# Mutating a nanobody against a RelE/ParE family toxin

The target is a type II toxin-antitoxin system RelE/ParE family toxin from Gammaproteobacteria.

Target sequence: MSYFFHPAAEAEYLESIAYYESKRPGLGATYLGEFERAMEAICESPHRNPVERRPDVRRMRMKRFPFTVLYREKANIVQVLAVAHNRRRPQYWLGRL

Starting nanobody, numbered sequentially along the chain: QVQLQESGGGLVQAGGSLRLSCAASGTESLILKMGWYRQAPGKEREFVAAITISGRTNYADSVKGRFTISRDNAKNTVYLQMNSLKPEDTAVYYCAVQALSVPSAPSDQYWGQGTQVTVSS

All structures and binding outcomes here are computational predictions, and none comes from an experiment.

## Trial 1: Q98K

Q98, in the nanobody's CDR3, makes no lasting contact with the target. What happens when it becomes a positively charged lysine?

Result: The mutation is predicted to be neutral, and the starting design remains the incumbent, the best so far. K98 forms a salt bridge with target E10. The cost of stripping water from both charges may cancel the attraction.

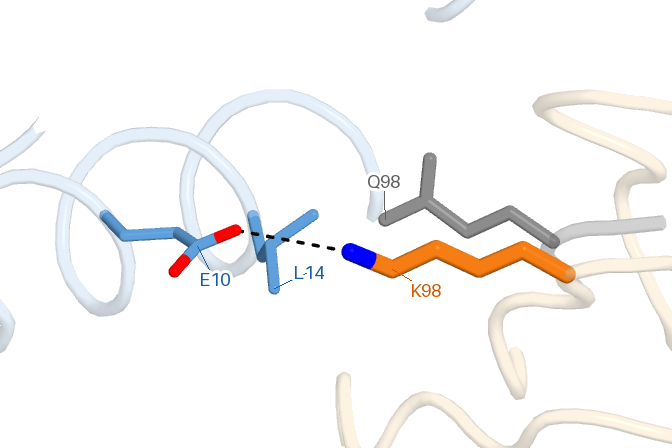
Q98K near target E10 and L14, with the old side chain gray, the new one orange and target residues blue. In every panel, a dashed line is a polar contact in that particular model; the discussion ignores those that don't recur across predictions.

## Trial 2: L32K and P103H

Nanobody L32, in CDR1, rests against the target's own L32, while P103 in CDR3 grazes target A18 and S22. How do lysine and histidine fare in their places?

Result: The variant ranks far worse and is dropped. It cannot be placed reliably on the target, so its contacts are unknown. Putting a charge against a leucine is a plausible cause, though P103H may contribute.

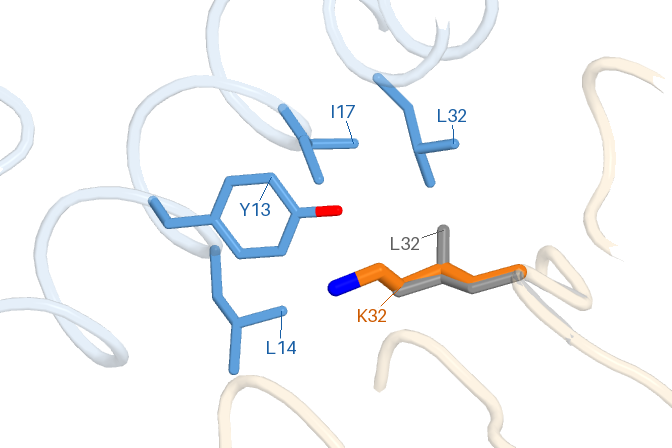
L32K overlaid on the incumbent's pose, with target Y13, L14, I17 and L32.

## Trial 3: T52L, S54K and S107D

In CDR2, T52 and S54 both hydrogen-bond to target E36, and T52 also lies against it. S107 in CDR3 brushes target L14. What does replacing all three hydroxyl side chains do?

Result: The combination is predicted to be strongly deleterious, and the incumbent stays. No dependable binding arrangement emerges. Leucine has no side-chain donor and lysine is much longer than serine, so the bonding around E36 probably suffers, although no mutation is isolated.

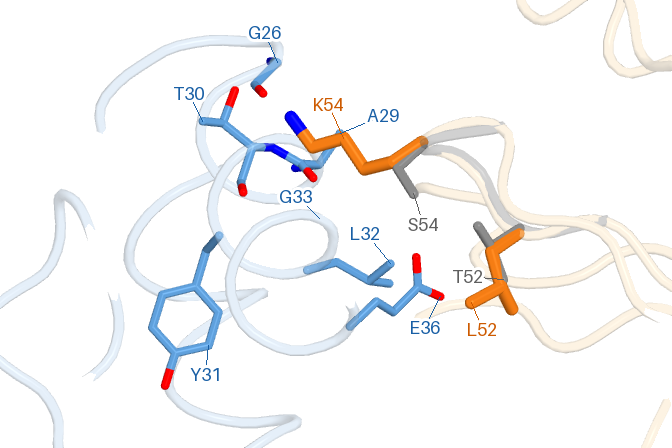
S54K and T52L overlaid on the incumbent's pose, near target A29, L32, G33 and E36.

## Trial 4: S54R

Nanobody S54 hydrogen-bonds to the negatively charged target E36. How does arginine, a longer and positively charged donor, compare?

Result: Predicted affinity decreases sharply, and the mutation is rejected. This change alone leaves the binding mode uncertain. The position probably needs a short donor, since an opposite charge is of little use if the side chain cannot fit close to the target helix.

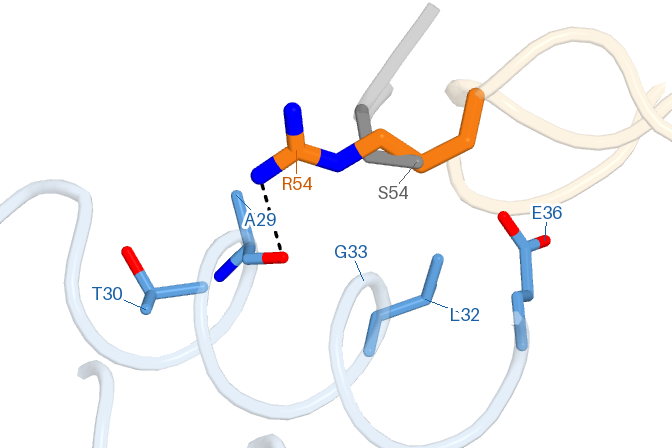
S54R with target A29, T30, L32, G33 and E36.

## Trial 5: T52S, Q98K and P103V

Nanobody T52 touches and hydrogen-bonds to target E36, Q98 has no regular partner, and P103 skims target A18 and S22. What is the effect of changing them together?

Result: The variant ranks level with the incumbent and is not kept. S52 retains the hydrogen bond, K98 again pairs with target E10, and V103 makes no consistent contact. The hydroxyl at 52 seems sufficient, although opposing effects could be hidden in the total.

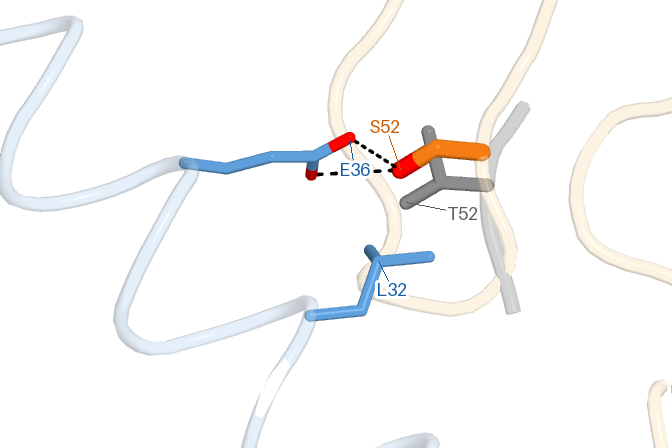
T52S beside target L32 and E36.

## Trial 6: L32V, R56S and P103S

Nanobody L32 meets target L32, and P103 lightly touches target A18 and S22. R56, in CDR2, lies along target E36 and forms a salt bridge with E40, but sits near the like-charged R37. How do smaller residues fare?

Result: This design is predicted to bind far worse and is set aside. Its position on the target is unresolved. Serine removes the repulsion but also the means to form the salt bridge, and valine shortens a hydrophobic contact. Either loss could matter.

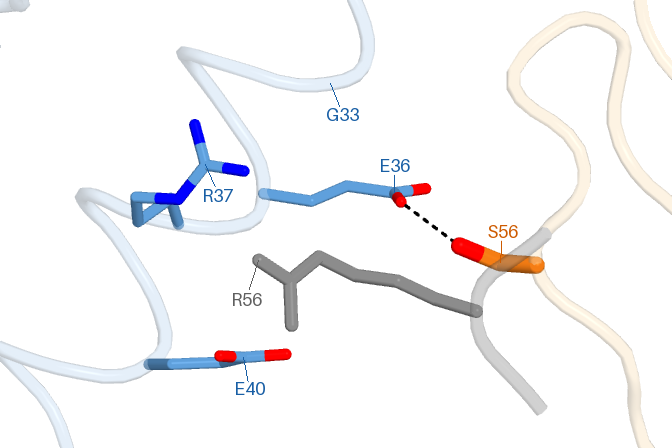
R56S with target G33, E36, R37 and E40.

## Trial 7: V102I

V102, in CDR3, sits against E21 and S22 on a target helix. What does one more carbon do?

Result: Predicted affinity is essentially unchanged, so the incumbent stands. I102 keeps those contacts and also reaches target A18. There appears to be room for the larger residue, but filling it brings no clear gain.

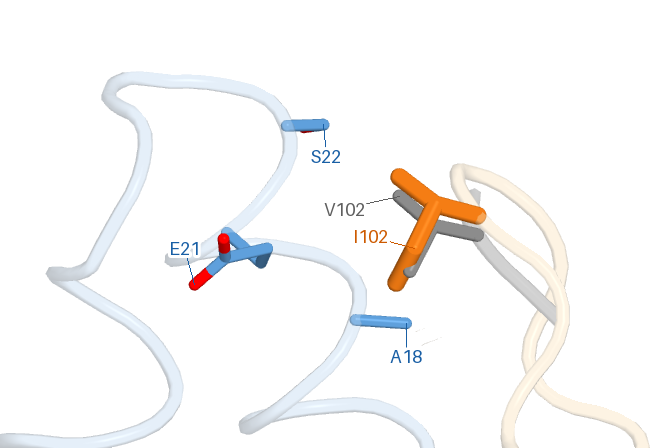
V102I with target A18, E21 and S22.

## Trial 8: S101I and V102N

Nanobody S101 only brushes target A18, while V102 rests on target E21 and S22. What if the first becomes hydrophobic and the second polar?

Result: The variant is inferior by the score and is discarded. Neither new residue holds a contact, and nanobody A105 loses its contact with target E15. This stretch of CDR3 seems to lift off the helix, perhaps because asparagine replaces a nonpolar anchor, though S101I could share the responsibility.

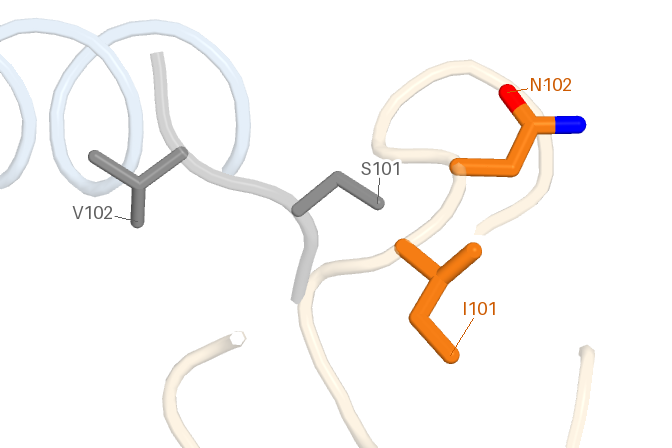
V102N and S101I, with the old binder overlaid on the new pose and no target residue close enough to draw.

## Trial 9: R56E, S101M and S104V

Nanobody R56 lies on target E36 and pairs with E40, close to R37. S101 grazes target A18, and S104 has no stable contact. How does a charge reversal with two hydrophobic substitutions fare?

Result: The variant ranks much worse and goes no further. The prediction settles on no trustworthy complex. Glutamate at 56 would face the acidic E36 and E40, making repulsion a reasonable suspect, but the CDR3 mutations cannot be excluded.

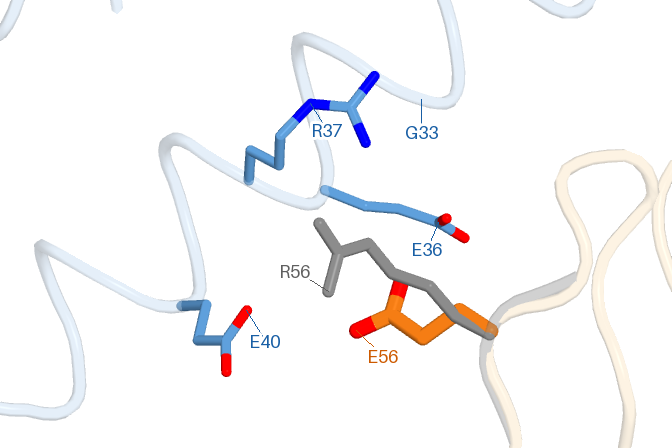
R56E overlaid on the incumbent's pose, with target G33, E36, R37 and E40.

## Trial 10: T52S

Nanobody T52 both presses against target E36 and hydrogen-bonds to it. What does removing its methyl group do with no other change?

Result: T52S is predicted to be beneficial and joins the incumbent. S52 keeps the hydrogen bond and gives up the packing, so the smaller residue may let its hydroxyl sit more comfortably. In trial 5, the accompanying mutations apparently masked this gain.

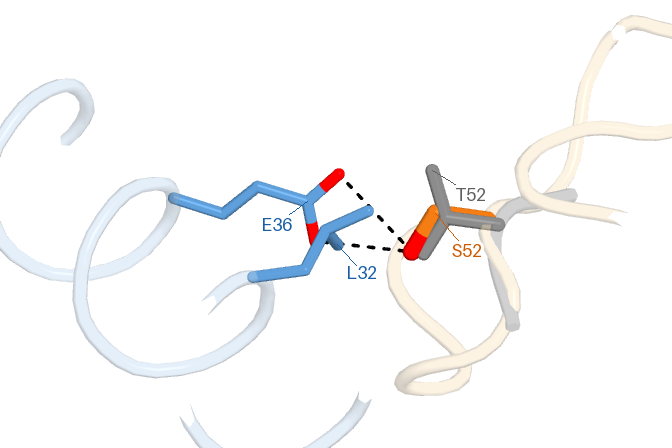
T52S next to target L32 and E36.

## Trial 11: S54V, R56K and S107A

Nanobody S54 hydrogen-bonds to target E36, R56 contacts E36 and bridges to E40, and S107 just reaches target L14. What follows from removing two hydroxyls and exchanging one basic residue for another?

Result: Predicted affinity decreases steeply, and the incumbent is retained. The variant finds no convincing placement. Valine cannot supply the hydrogen bond at 54, which fits the suspected need for a short donor, although the other mutations are not tested separately.

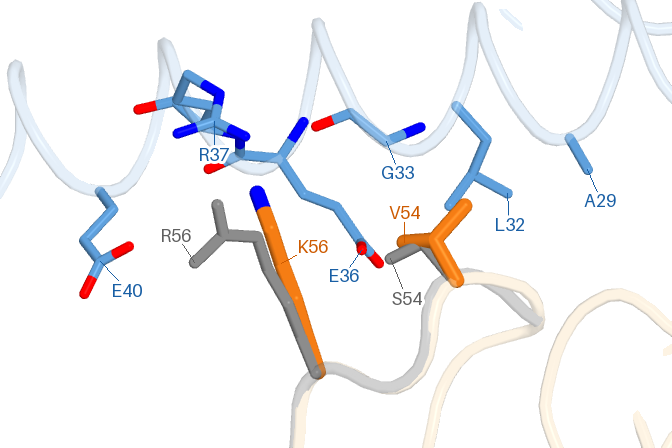
S54V and R56K overlaid on the incumbent's pose, near target G33, E36, R37 and E40.

## Trial 12: I53L and D108S

I53, in CDR2, covers target A29 and L32, whereas D108 in CDR3 makes no persistent contact. How do leucine and serine compare?

Result: The pair is superior by the score, and both mutations are carried forward. L53 touches the same residues, and S108 still has no partner, so the contacts do not explain the gain. Leucine's branching may suit the patch, or losing a negative charge may help near an acidic surface.

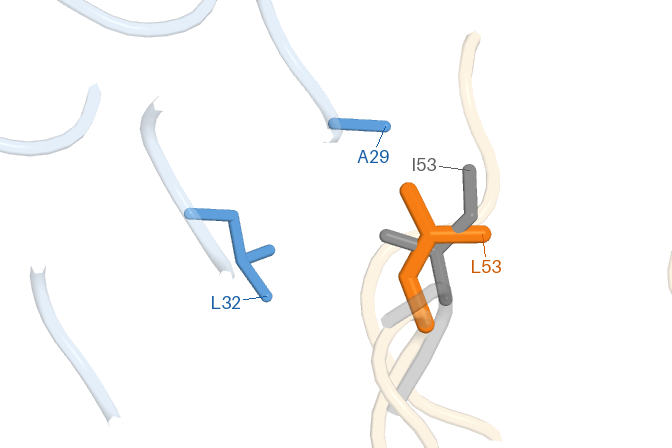
I53L with target A29 and L32.

## Trial 13: S52R, R56L and S101T

In the current incumbent, S52 hydrogen-bonds to target E36, R56 only skims target Y3 and E36, and S101 brushes target A18. What do arginine, leucine and threonine do here?

Result: The design is predicted to bind worse and is not adopted. The nanobody shifts: R52 lies against target Y3 and E36 and hydrogen-bonds to Y3, L56 meets Y3, M39 and C43, and T101 has no firm contact. Nanobody L30 gains contact with target A29 and S54 with E36, but L53 loses A29 and V102 loses S22. The new interactions apparently do not repay those disrupted.

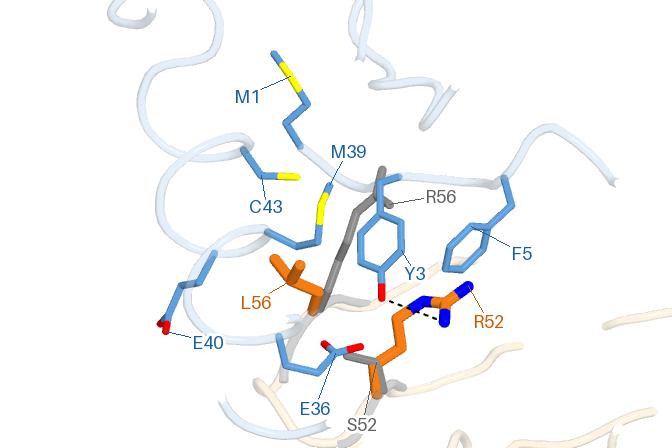
R56L and S52R near target Y3, E36, M39 and C43, with the old binder overlaid on the new pose.

## Trial 14: L32V and L53T

Nanobody L32 and L53 both contact target L32, and L53 also covers target A29. What happens when both are shortened and one becomes polar?

Result: The mutations are predicted to be highly deleterious together, and both leucines stay. V32 still touches target L32, but T53 loses it and only grazes A29. Thinner hydrophobic coverage probably explains the drop, with the visible loss at 53, although L32V may add to it.

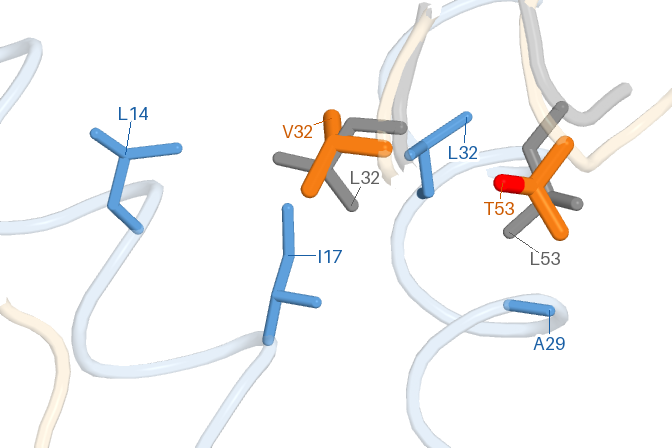
L32V and L53T with target L14, I17, A29 and L32.

## Trial 15: V102I

Nanobody V102 still rests against target E21 and S22. How does isoleucine fare now that the incumbent carries T52S, I53L and D108S?

Result: Once more the mutation is predicted to be neutral, and it is not kept. I102 adds the contact with target A18, as in trial 7, suggesting that either branched hydrophobic residue serves.

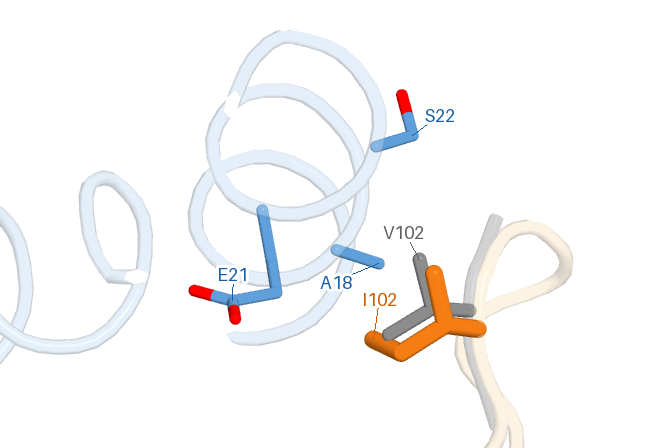
V102I beside target A18, E21 and S22.

## Trial 16: L30N and L100H

L30, in CDR1, leans on target E21, and L100, in CDR3, nestles among target L14, I17 and A18. How do more polar residues compare?

Result: The variant is predicted to bind much worse, leaving the incumbent in place. No credible docked arrangement is found. Histidine is probably a poor match for the nonpolar patch under L100, and asparagine may cover the carbon chain of E21 less well. Their effects cannot be separated.

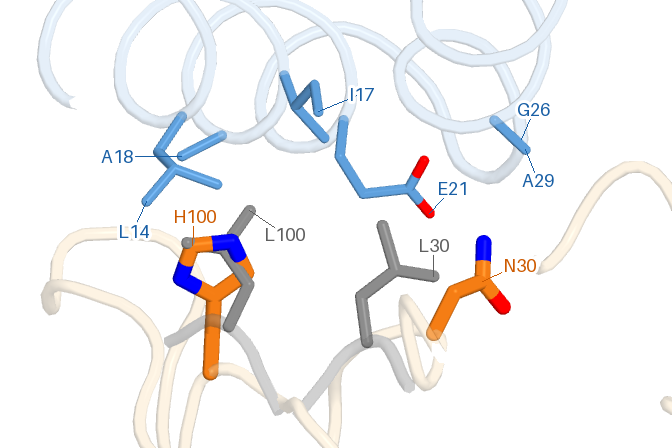
L100H and L30N overlaid on the incumbent's pose, near target L14, I17, A18 and E21.

## Trial 17: V102I, P106R and Q109N

Nanobody V102 contacts target E21 and S22, while P106 and Q109, also in CDR3, have no regular partners. What do these three mutations do together?

Result: Predicted affinity increases, and all three enter the incumbent. I102 again adds target A18, while R106 and N109 make no lasting contact. Since V102I alone is neutral, the gain seems to need at least one of the others. The contacts do not show why, though loop shape or overall charge could be involved.

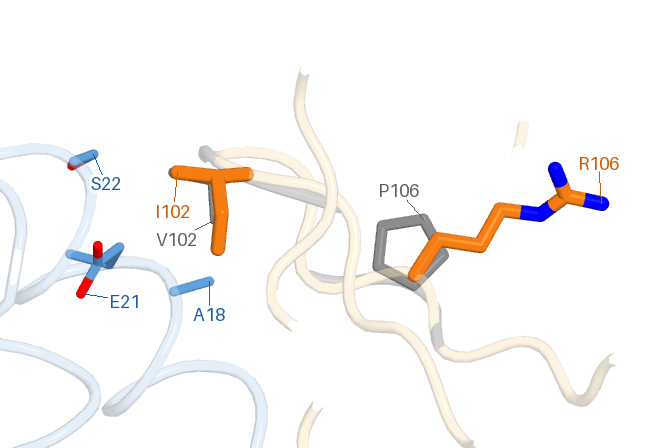
V102I and P106R, with target A18, E21 and S22.

## The final design

The best design overall comes from trial 17 and carries T52S, I53L, V102I, P106R, D108S and Q109N. It ranks far better than the start, and its interface is predicted with confidence.

Final sequence: QVQLQESGGGLVQAGGSLRLSCAASGTESLILKMGWYRQAPGKEREFVAAISLSGRTNYADSVKGRFTISRDNAKNTVYLQMNSLKPEDTAVYYCAVQALSIPSARSSNYWGQGTQVTVSS

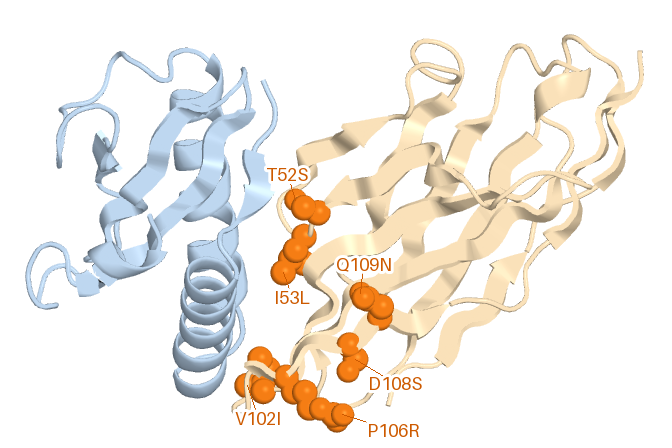
The final complex, with the target pale blue, the nanobody pale orange and side chains that differ from the start as orange spheres.

## What this target wants from a binder

The predictions favor hydrophobic coverage of the target's helical surface. Nanobody L100 covers target L14, I17 and A18, nanobody L32 and L53 meet target L32, and L53 also covers A29. Nanobody L30 rests on target E21, A105 on E15, and valine or isoleucine at 102 on E21 and S22. Every variant that puts a polar or charged residue at 30, 32, 53, 100 or 102 ranks worse, although each carries another mutation too.

At target E36, the predictions favor small hydrogen-bond donors, with serine at both nanobody positions 52 and 54. Bulky or nonpolar replacements are best avoided there, most clearly arginine at 54. Nanobody R56, which lies against E36 in the final design, is worth keeping, since no combination that replaces it holds its rank.

Extra contacts alone are not necessarily rewarded: neither the salt bridge from nanobody K98 nor the longer reach of I102 raises predicted affinity by itself. The favored designs preserve the hydrophobic anchors and the hydrogen bonds to target E36, changing the interface only conservatively.